The starting design was a 68-residue minibinder that laid two helices against a DUF6883 domain-containing protein from Eubacteriales. All structures and outcomes here come from a predictive model rather than measurement, and real binding may differ.

Target: MPSWIQWTHHSEGKTHCDECLKLDGCWFLESKSPTWPHHPFCHCTLDPIDYAVVLMDATTYSEYSKFDPYLFDPDNVYKHGKNRAFESWGYTVTDARWLQAEIEKQALEKYIAGDYTLGKLNEHGQRINIRVTIPRKDGTSEVSFMAGWMVKSNGKLKLNTPYGGK

Starting design: QSLAESMKELIKLIIRYKDLQFELQKVPEGSKEYKELSEELQKVEKEKYRIYRRLMRMERRAARRKKQ

Modelled complex:
């Protein structure tokens, strides 16, 4: 059984850190968790959680607007350059629902498998990066990219960006 | 059935559950296809829960043995 932990913030210290508060209730593979202690005299604990609970309760969620219109909006595509990648692979806005579903599905599968890397940790929480592999629309090959997710409490991941995690 | 086999089975059902949810969003409520997908979704959900309960019992038994 893979070893998973819940980051638990304890309020008895009376001092709070925005990052520790955002980590409260978040689940990680033990070997790929934010470094404990997060700061000197951290009162947080890393509590073991049953892997069966992780399997049953982990979820991935994304706002549809990240795919339609933002991913394919001509006014936004050139600002970042990265969104043009999907167009170069043959995807259009008519694929937005499929892309959302596929990215959420692969993120769930890879998160519960511990197949992710830690990203930036700040006052908004701990980010993770998850590799997505999808075909080119013409079927000639597969492409891979990193999607960026925010770890929320109780096994929830919320999509930050479909392309270009940090 | 071993612990590892049960975990792999549960993971497959979780992914199938996500696929069924996506397919369900594409069909009108009240259609025959919607009803069929909903019934399959319920069936997969029940099987997920059955395996989950088995995994929890196996983990709790293992924990008690280590404390003895």

On the binder's first helix, L3, M7, L10, I11 and I14 formed a nonpolar stripe across target M1, Y51, L55, M56, L108 and I112. Farther along, I15, K18, D19 and F22 met the target helix running through R97 to E109, with K18 and D19 forming salt bridges. The binder's second helix, from K48 to E59, covered target D50, A52, V53 and M56.

Each mutant was built on, and compared with, the working design, meaning the best one so far. Mutations always refer to the binder.

## Mutant 1: I15H/E59I

For I15H/E59I, the predicted consequence was much worse binding. I15 had rested against target K105 and E109, while E59 lay by target M1 and the similarly charged D50. Isoleucine would remove that repulsion, but histidine made position 15 more polar. The mutant could not be placed reliably, leaving the cause open.

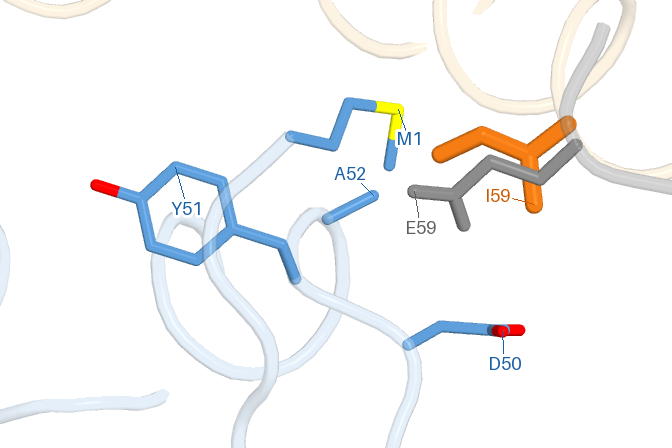
E59I beside target M1, D50 and A52, with the old side chain gray, the new one orange and target residues blue. In every panel, a dashed line is a polar contact in that particular model; only those that persist from model to model count as bonds in the text.

## Mutant 2: D19W/F22Y/E59I

As a variant of the working design, D19W/F22Y/E59I was predicted to be a far weaker binder. Tryptophan removed the charge that had paired D19 with target K105. Tyrosine added a hydroxyl to the ring lying against target R97, W98 and A101. Either might have outweighed any relief near target D50, but no dependable pose emerged.

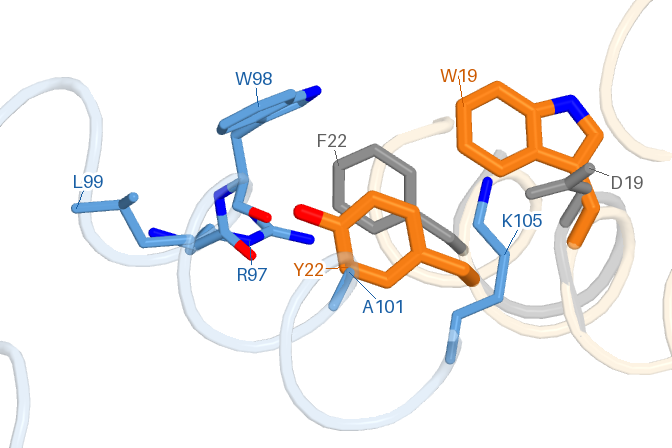
F22Y and D19W near target W98, A101 and K105, with the mutant laid onto the earlier pose.

## Mutant 3: I15T/Y49A

The I15T/Y49A mutant showed sharply reduced binding in the model. Both side chains shrank, one facing target K105 and E109 and the other facing target M56. Losing nonpolar surface on both helices is a plausible explanation, although the binder's position was too uncertain to confirm it.

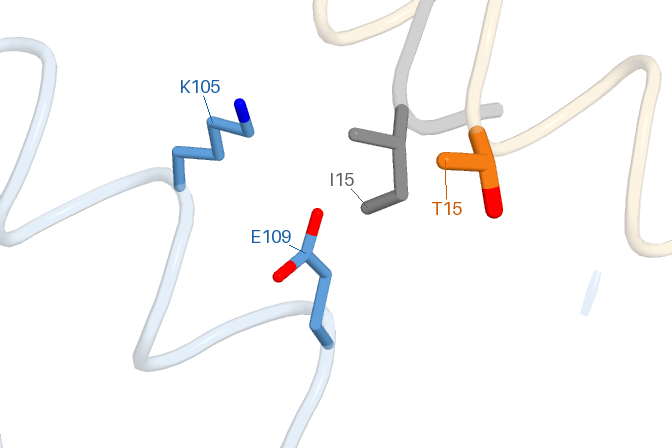
I15T beside target K105 and E109.

## Mutant 4: I15W/K18R

With I15W/K18R, computed binding worsened greatly. K18 had formed a salt bridge with target E104 while lying along K105 and L108. Arginine kept the charge but had a broader tip, and tryptophan added bulk one turn away. The pair may have crowded the target helix; there was no trustworthy pose to inspect.

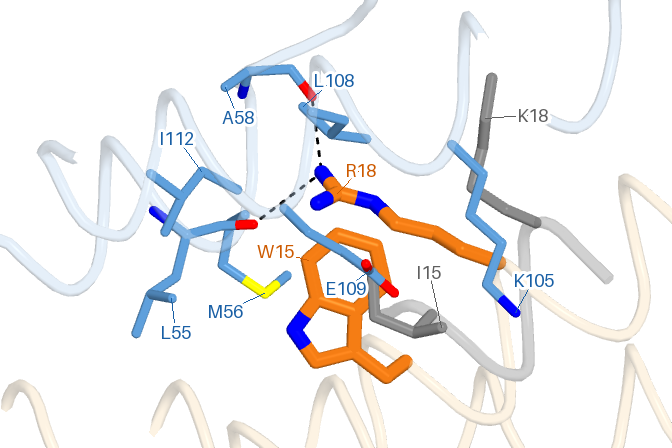
K18R and I15W near target A58, K105, L108 and E109.

## Mutant 5: Y52W/E59K

Y52W/E59K was expected to bind far more weakly than the working design. W52 kept the tyrosine's contacts with target A52 and M56. K59 brought a complementary charge against target D50, yet made no salt bridge and lost touch with target M1. Binder M56 also lost target A52. These modest changes did not fully explain so large a drop.

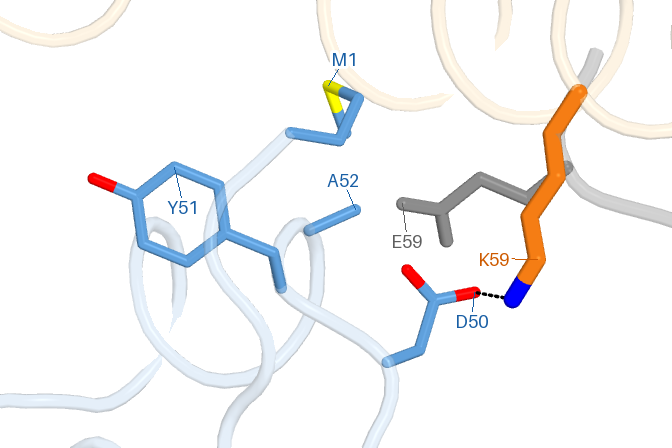
E59K beside target M1, D50 and A52.

## Mutant 6: I11F/K48Y/Y52Q

The I11F/K48Y/Y52Q mutant showed a steep fall in predicted binding, and no credible pose. I11 had fitted against target L55 and I112, where a rigid ring might not. Around target M56, position 48 exchanged its charge for a ring, while position 52 exchanged its ring for a polar amide. Their effects could not be separated.

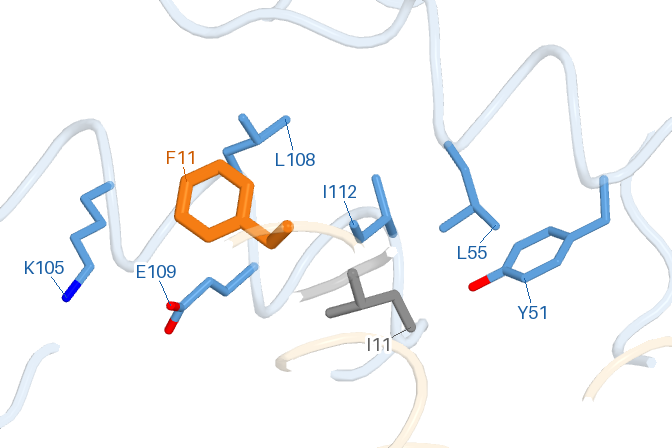
I11F near target Y51, L55, L108 and I112.

## Mutant 7: L10F/F22H

The modelled result of L10F/F22H was much poorer binding. L10 had touched target L55 and M56, and phenylalanine needed more room there. Histidine offered target W98 and A101 a smaller, more polar ring than F22 had. Without a settled pose, both remained only possible causes.

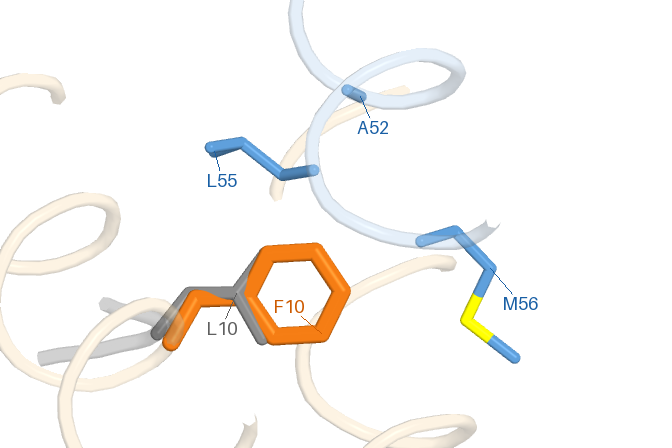
L10F beside target A52, L55 and M56.

## Mutant 8: L3W/M7F/I14F

Relative to the working design, L3W/M7F/I14F was a far weaker predicted binder. W3 only grazed target M1, F7 added contacts with target P2 and A113, and F14 traded target L108 for M56. The binder shifted, and both L10 and I11 lost target L55. The larger rings seemed to displace the existing packing, which new contacts did not make up for.

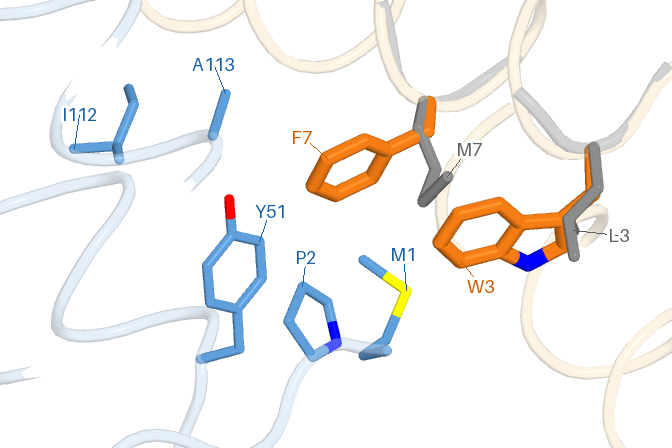
M7F and L3W near target M1, P2, Y51 and A113, with the old binder laid onto the new pose.

## Mutant 9: F22L/K48A/Y52E

F22L/K48A/Y52E showed greatly reduced binding in the prediction. It removed two aromatic rings and shortened a side chain that had touched target M56. Glutamate at 52 also put a charge where target A52 and M56 offered nonpolar surface. That mismatch may have contributed, though the model found no convincing placement.

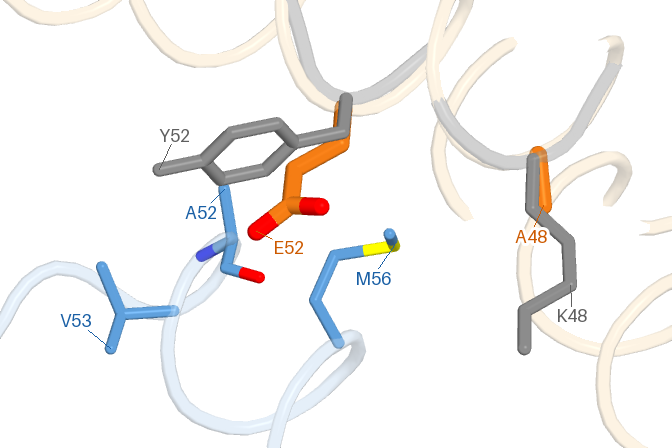
Y52E and K48A near target A52, V53 and M56, with the mutant laid onto the earlier pose.

## Mutant 10: Q25N/K48R

For Q25N/K48R, the model forecast a large loss of binding. Both mutations were conservative: Q25 had no persistent target contact, and arginine preserved the charge of K48 beside target M56. The pose nevertheless became unreliable, which the earlier contacts did not explain.

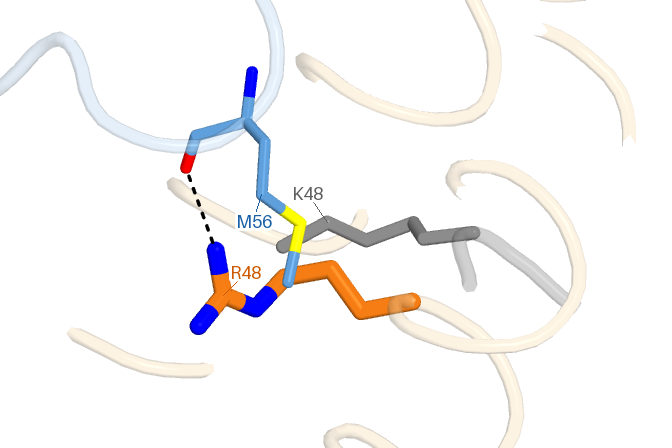
K48R beside target M56.

## Mutant 11: L10F/E59R

L10F/E59R was computed to be a much weaker binder than the working design. Arginine could in principle pair with target D50, but no firm pose supported that. L10F had now appeared in two losing mutants, hinting at limited room beside target L55 and M56, although it was never tested alone.

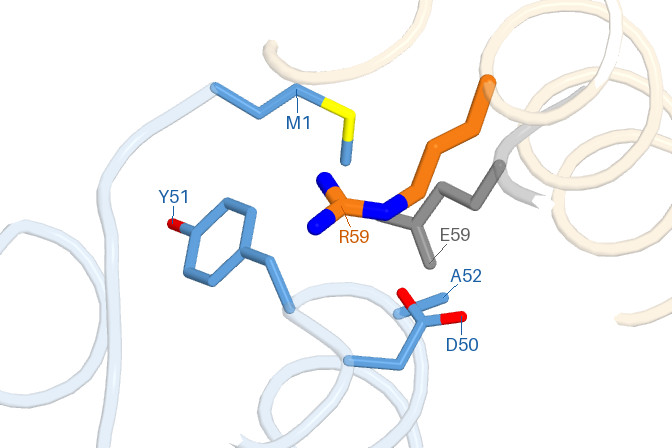
E59R beside target M1, D50 and A52.

## Mutant 12: F22I/E59F

The F22I/E59F mutant showed far lower predicted binding, with its placement unresolved. Isoleucine replaced the flat ring against target W98 and A101 with a shorter, branched group, and phenylalanine put nonpolar bulk beside charged target D50. Removing the repulsion at position 59 had again not been enough to improve a mutant.

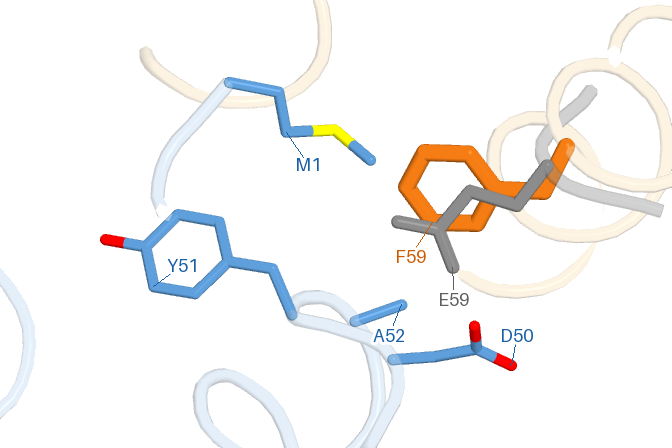
E59F beside target M1, D50 and A52.

## Mutant 13: L10I/I14V/I15R

Under L10I/I14V/I15R, expected binding dropped heavily. The first two mutations reshaped the stripe over target L55. The third placed a positive charge where it could attract target E109 but repel K105. No clear pose showed which mattered, and the starting sequence remained the working design.

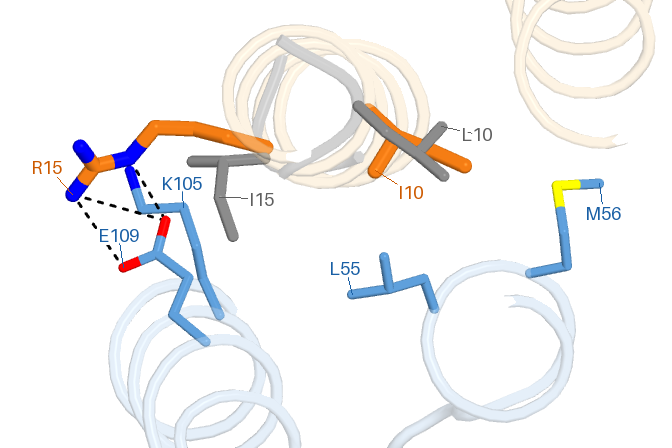
I15R and L10I near target L55, M56, K105 and E109.

## Mutant 14: K8D/Y52F

K8D/Y52F was predicted to be a stronger binder, and became the working design. Without the hydroxyl, the ring at 52 kept target A52 and M56 and also reached V53, suggesting a better match to this nonpolar patch. Binder K18 lost its packing against target E104. Position 8 made no lasting contact before or after, but its charge reversal could still have contributed.

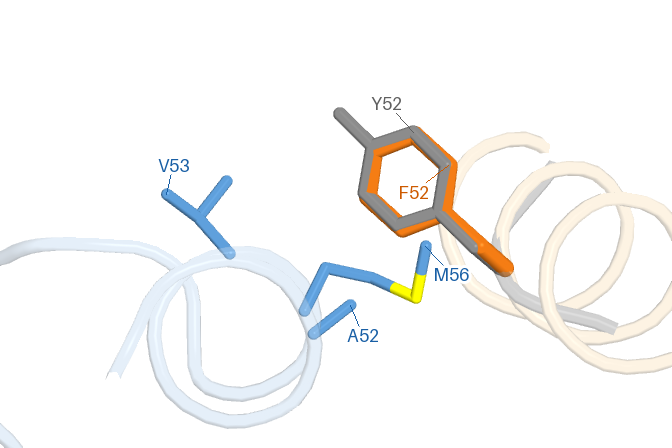
Y52F against target A52, V53 and M56.

## Mutant 15: I14V/M56K/K67A

The I14V/M56K/K67A mutant showed improved binding in the model, and all three mutations were carried forward. Binder M56 had simply leaned on target D50 and A52, whereas lysine formed a salt bridge with D50, a likely source of the gain. V14 only brushed target L55 and L108, and position 67 stayed off the interface. Binder K18 gained hydrogen bonds to target T60 and packed against E104 again, while F22 lost target W98.

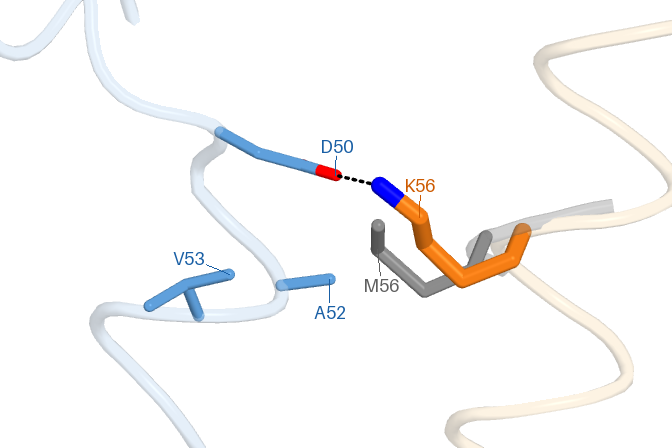
M56K beside target D50, A52 and V53.

## Mutant 16: K18L/D19P/F22Y

The predicted effect of K18L/D19P/F22Y was far worse binding. L18 lay against target L108 and E109, giving up the lysine's bonds to T60 and E104, though Y22 gained a hydrogen bond to T60. P19 lost the salt bridge to target K105. Proline also lacks the backbone hydrogen that a helix needs, so it may have distorted this stretch.

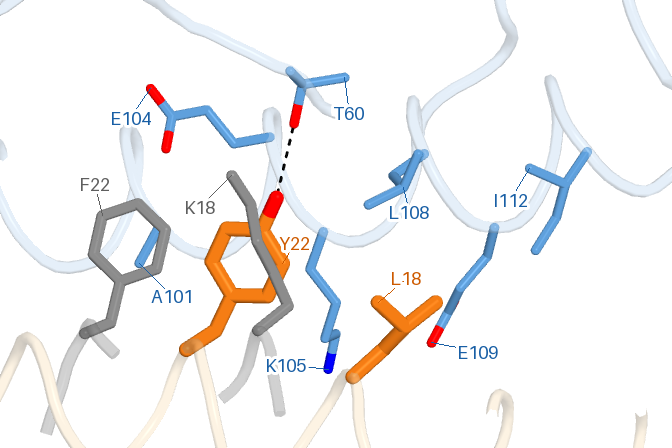
K18L and F22Y near target T60, E104, K105, L108 and E109.

## Mutant 17: K18I/Q21K

K18I/Q21K was a stronger binder by prediction, and became the working design. Like leucine before it, I18 traded the lysine's polar bonds for packing on target L108 and E109, this time without a neighboring proline. K21 made no stable contact.

The first helix's contacts rearranged: M7 and L10 gained target A52, and I11 gained Y51, while L10, I11 and I15 lost target M56, I112 and K105, respectively. The gain may have come from this overall fit.

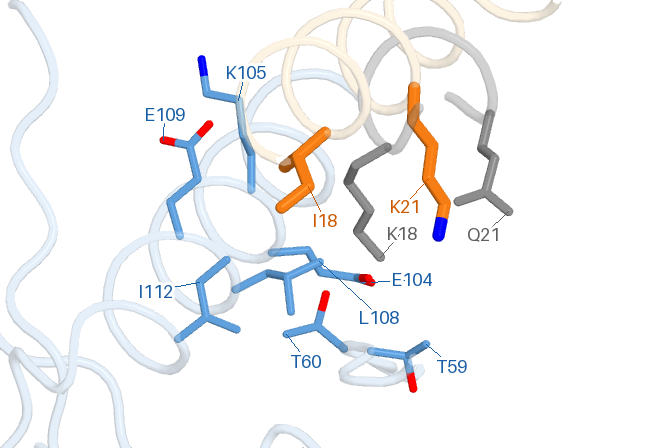
K18I and Q21K near target T60, E104, L108 and E109.

## Mutant 18: I18K/K26M/K48F

I18K/K26M/K48F showed much weaker computed binding. In the working design, K26 lay against target W98, A101 and E102, forming a salt bridge with E102; methionine held none of these contacts. The restored K18 hydrogen-bonded to the backbone of target M56 and A58, and F48 spread over target A52, L55 and M56. The binder shifted, with M7 and L10 losing target A52. Losing the anchor at 26 plausibly contributed.

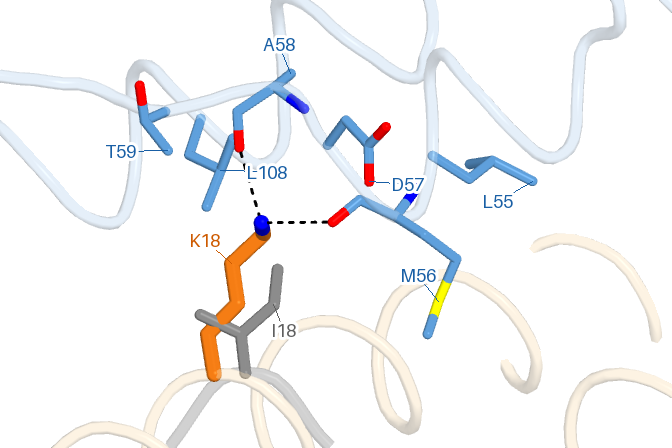
I18K near target M56, A58 and L108, with the old binder laid onto the new pose.

## Mutant 19: I18Y/F22R

With I18Y/F22R, modelled binding worsened greatly. Y18 hydrogen-bonded to target E104, and binder D19 regained its salt bridge with K105. However, F22 had covered target A101, E104 and K105, and arginine kept only A101. Binder K26 lost target W98, and I11 lost Y51. The new polar bonds apparently did not repay the lost packing.

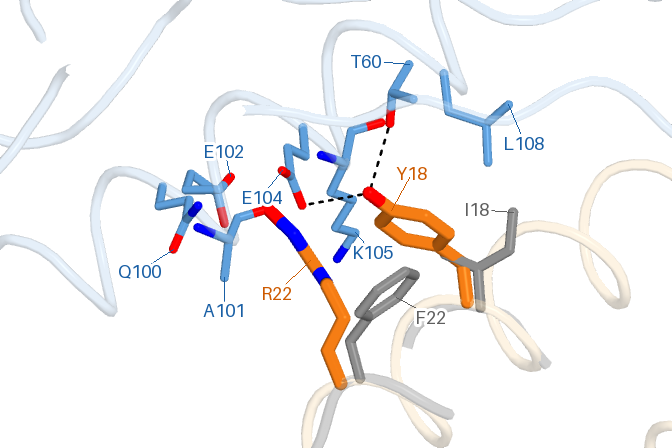
F22R and I18Y near target A101, E104, K105 and L108, with the old binder laid onto the new pose.

## What the predictions favor

The best design overall was mutant 17, carrying K8D/I14V/K18I/Q21K/Y52F/M56K/K67A. It had a confidently modelled interface and was predicted to bind far better than the starting design.

Final design: QSLAESMDELIKLVIRYIDLKFELQKVPEGSKEYKELSEELQKVEKEKYRIFRRLKRMERRAARRKAQ

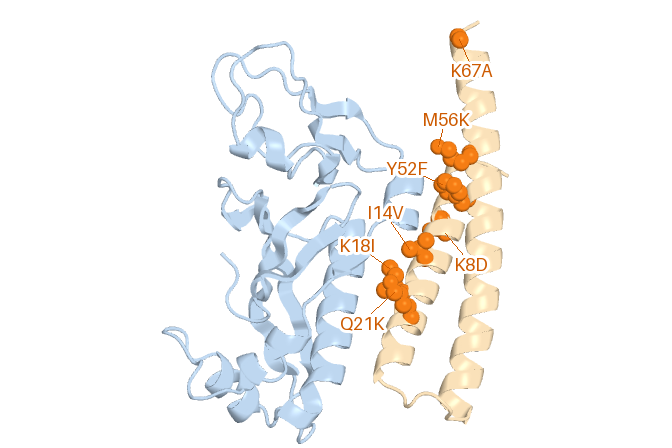
The final complex, with the target pale blue, the binder pale orange and side chains that differ from the start as orange spheres.

Every mutant combined several mutations, so each positional preference is an inference. The predictions favored moderately sized nonpolar side chains at binder positions 7, 10, 11 and 14, over target Y51, A52 and L55, and isoleucine at 18 against target L108 and E109. They favored phenylalanine at 22, across target A101, E104 and K105, and at 52, on target A52, V53 and M56, flanked by binder K48 and Y49. Lysines at 26 and 56 supplied salt bridges to target E102 and D50.

The predictions argued against adding aromatic bulk to the first helix's stripe, putting proline in that helix, replacing F22, or making position 52 polar or larger. Like charges remained between binder E59 and target D50, and between binder D19 and target E109, but no mutant that replaced either binder residue came out ahead. In the model, this target wanted close nonpolar packing from both helices, with a well-placed positive charge on each.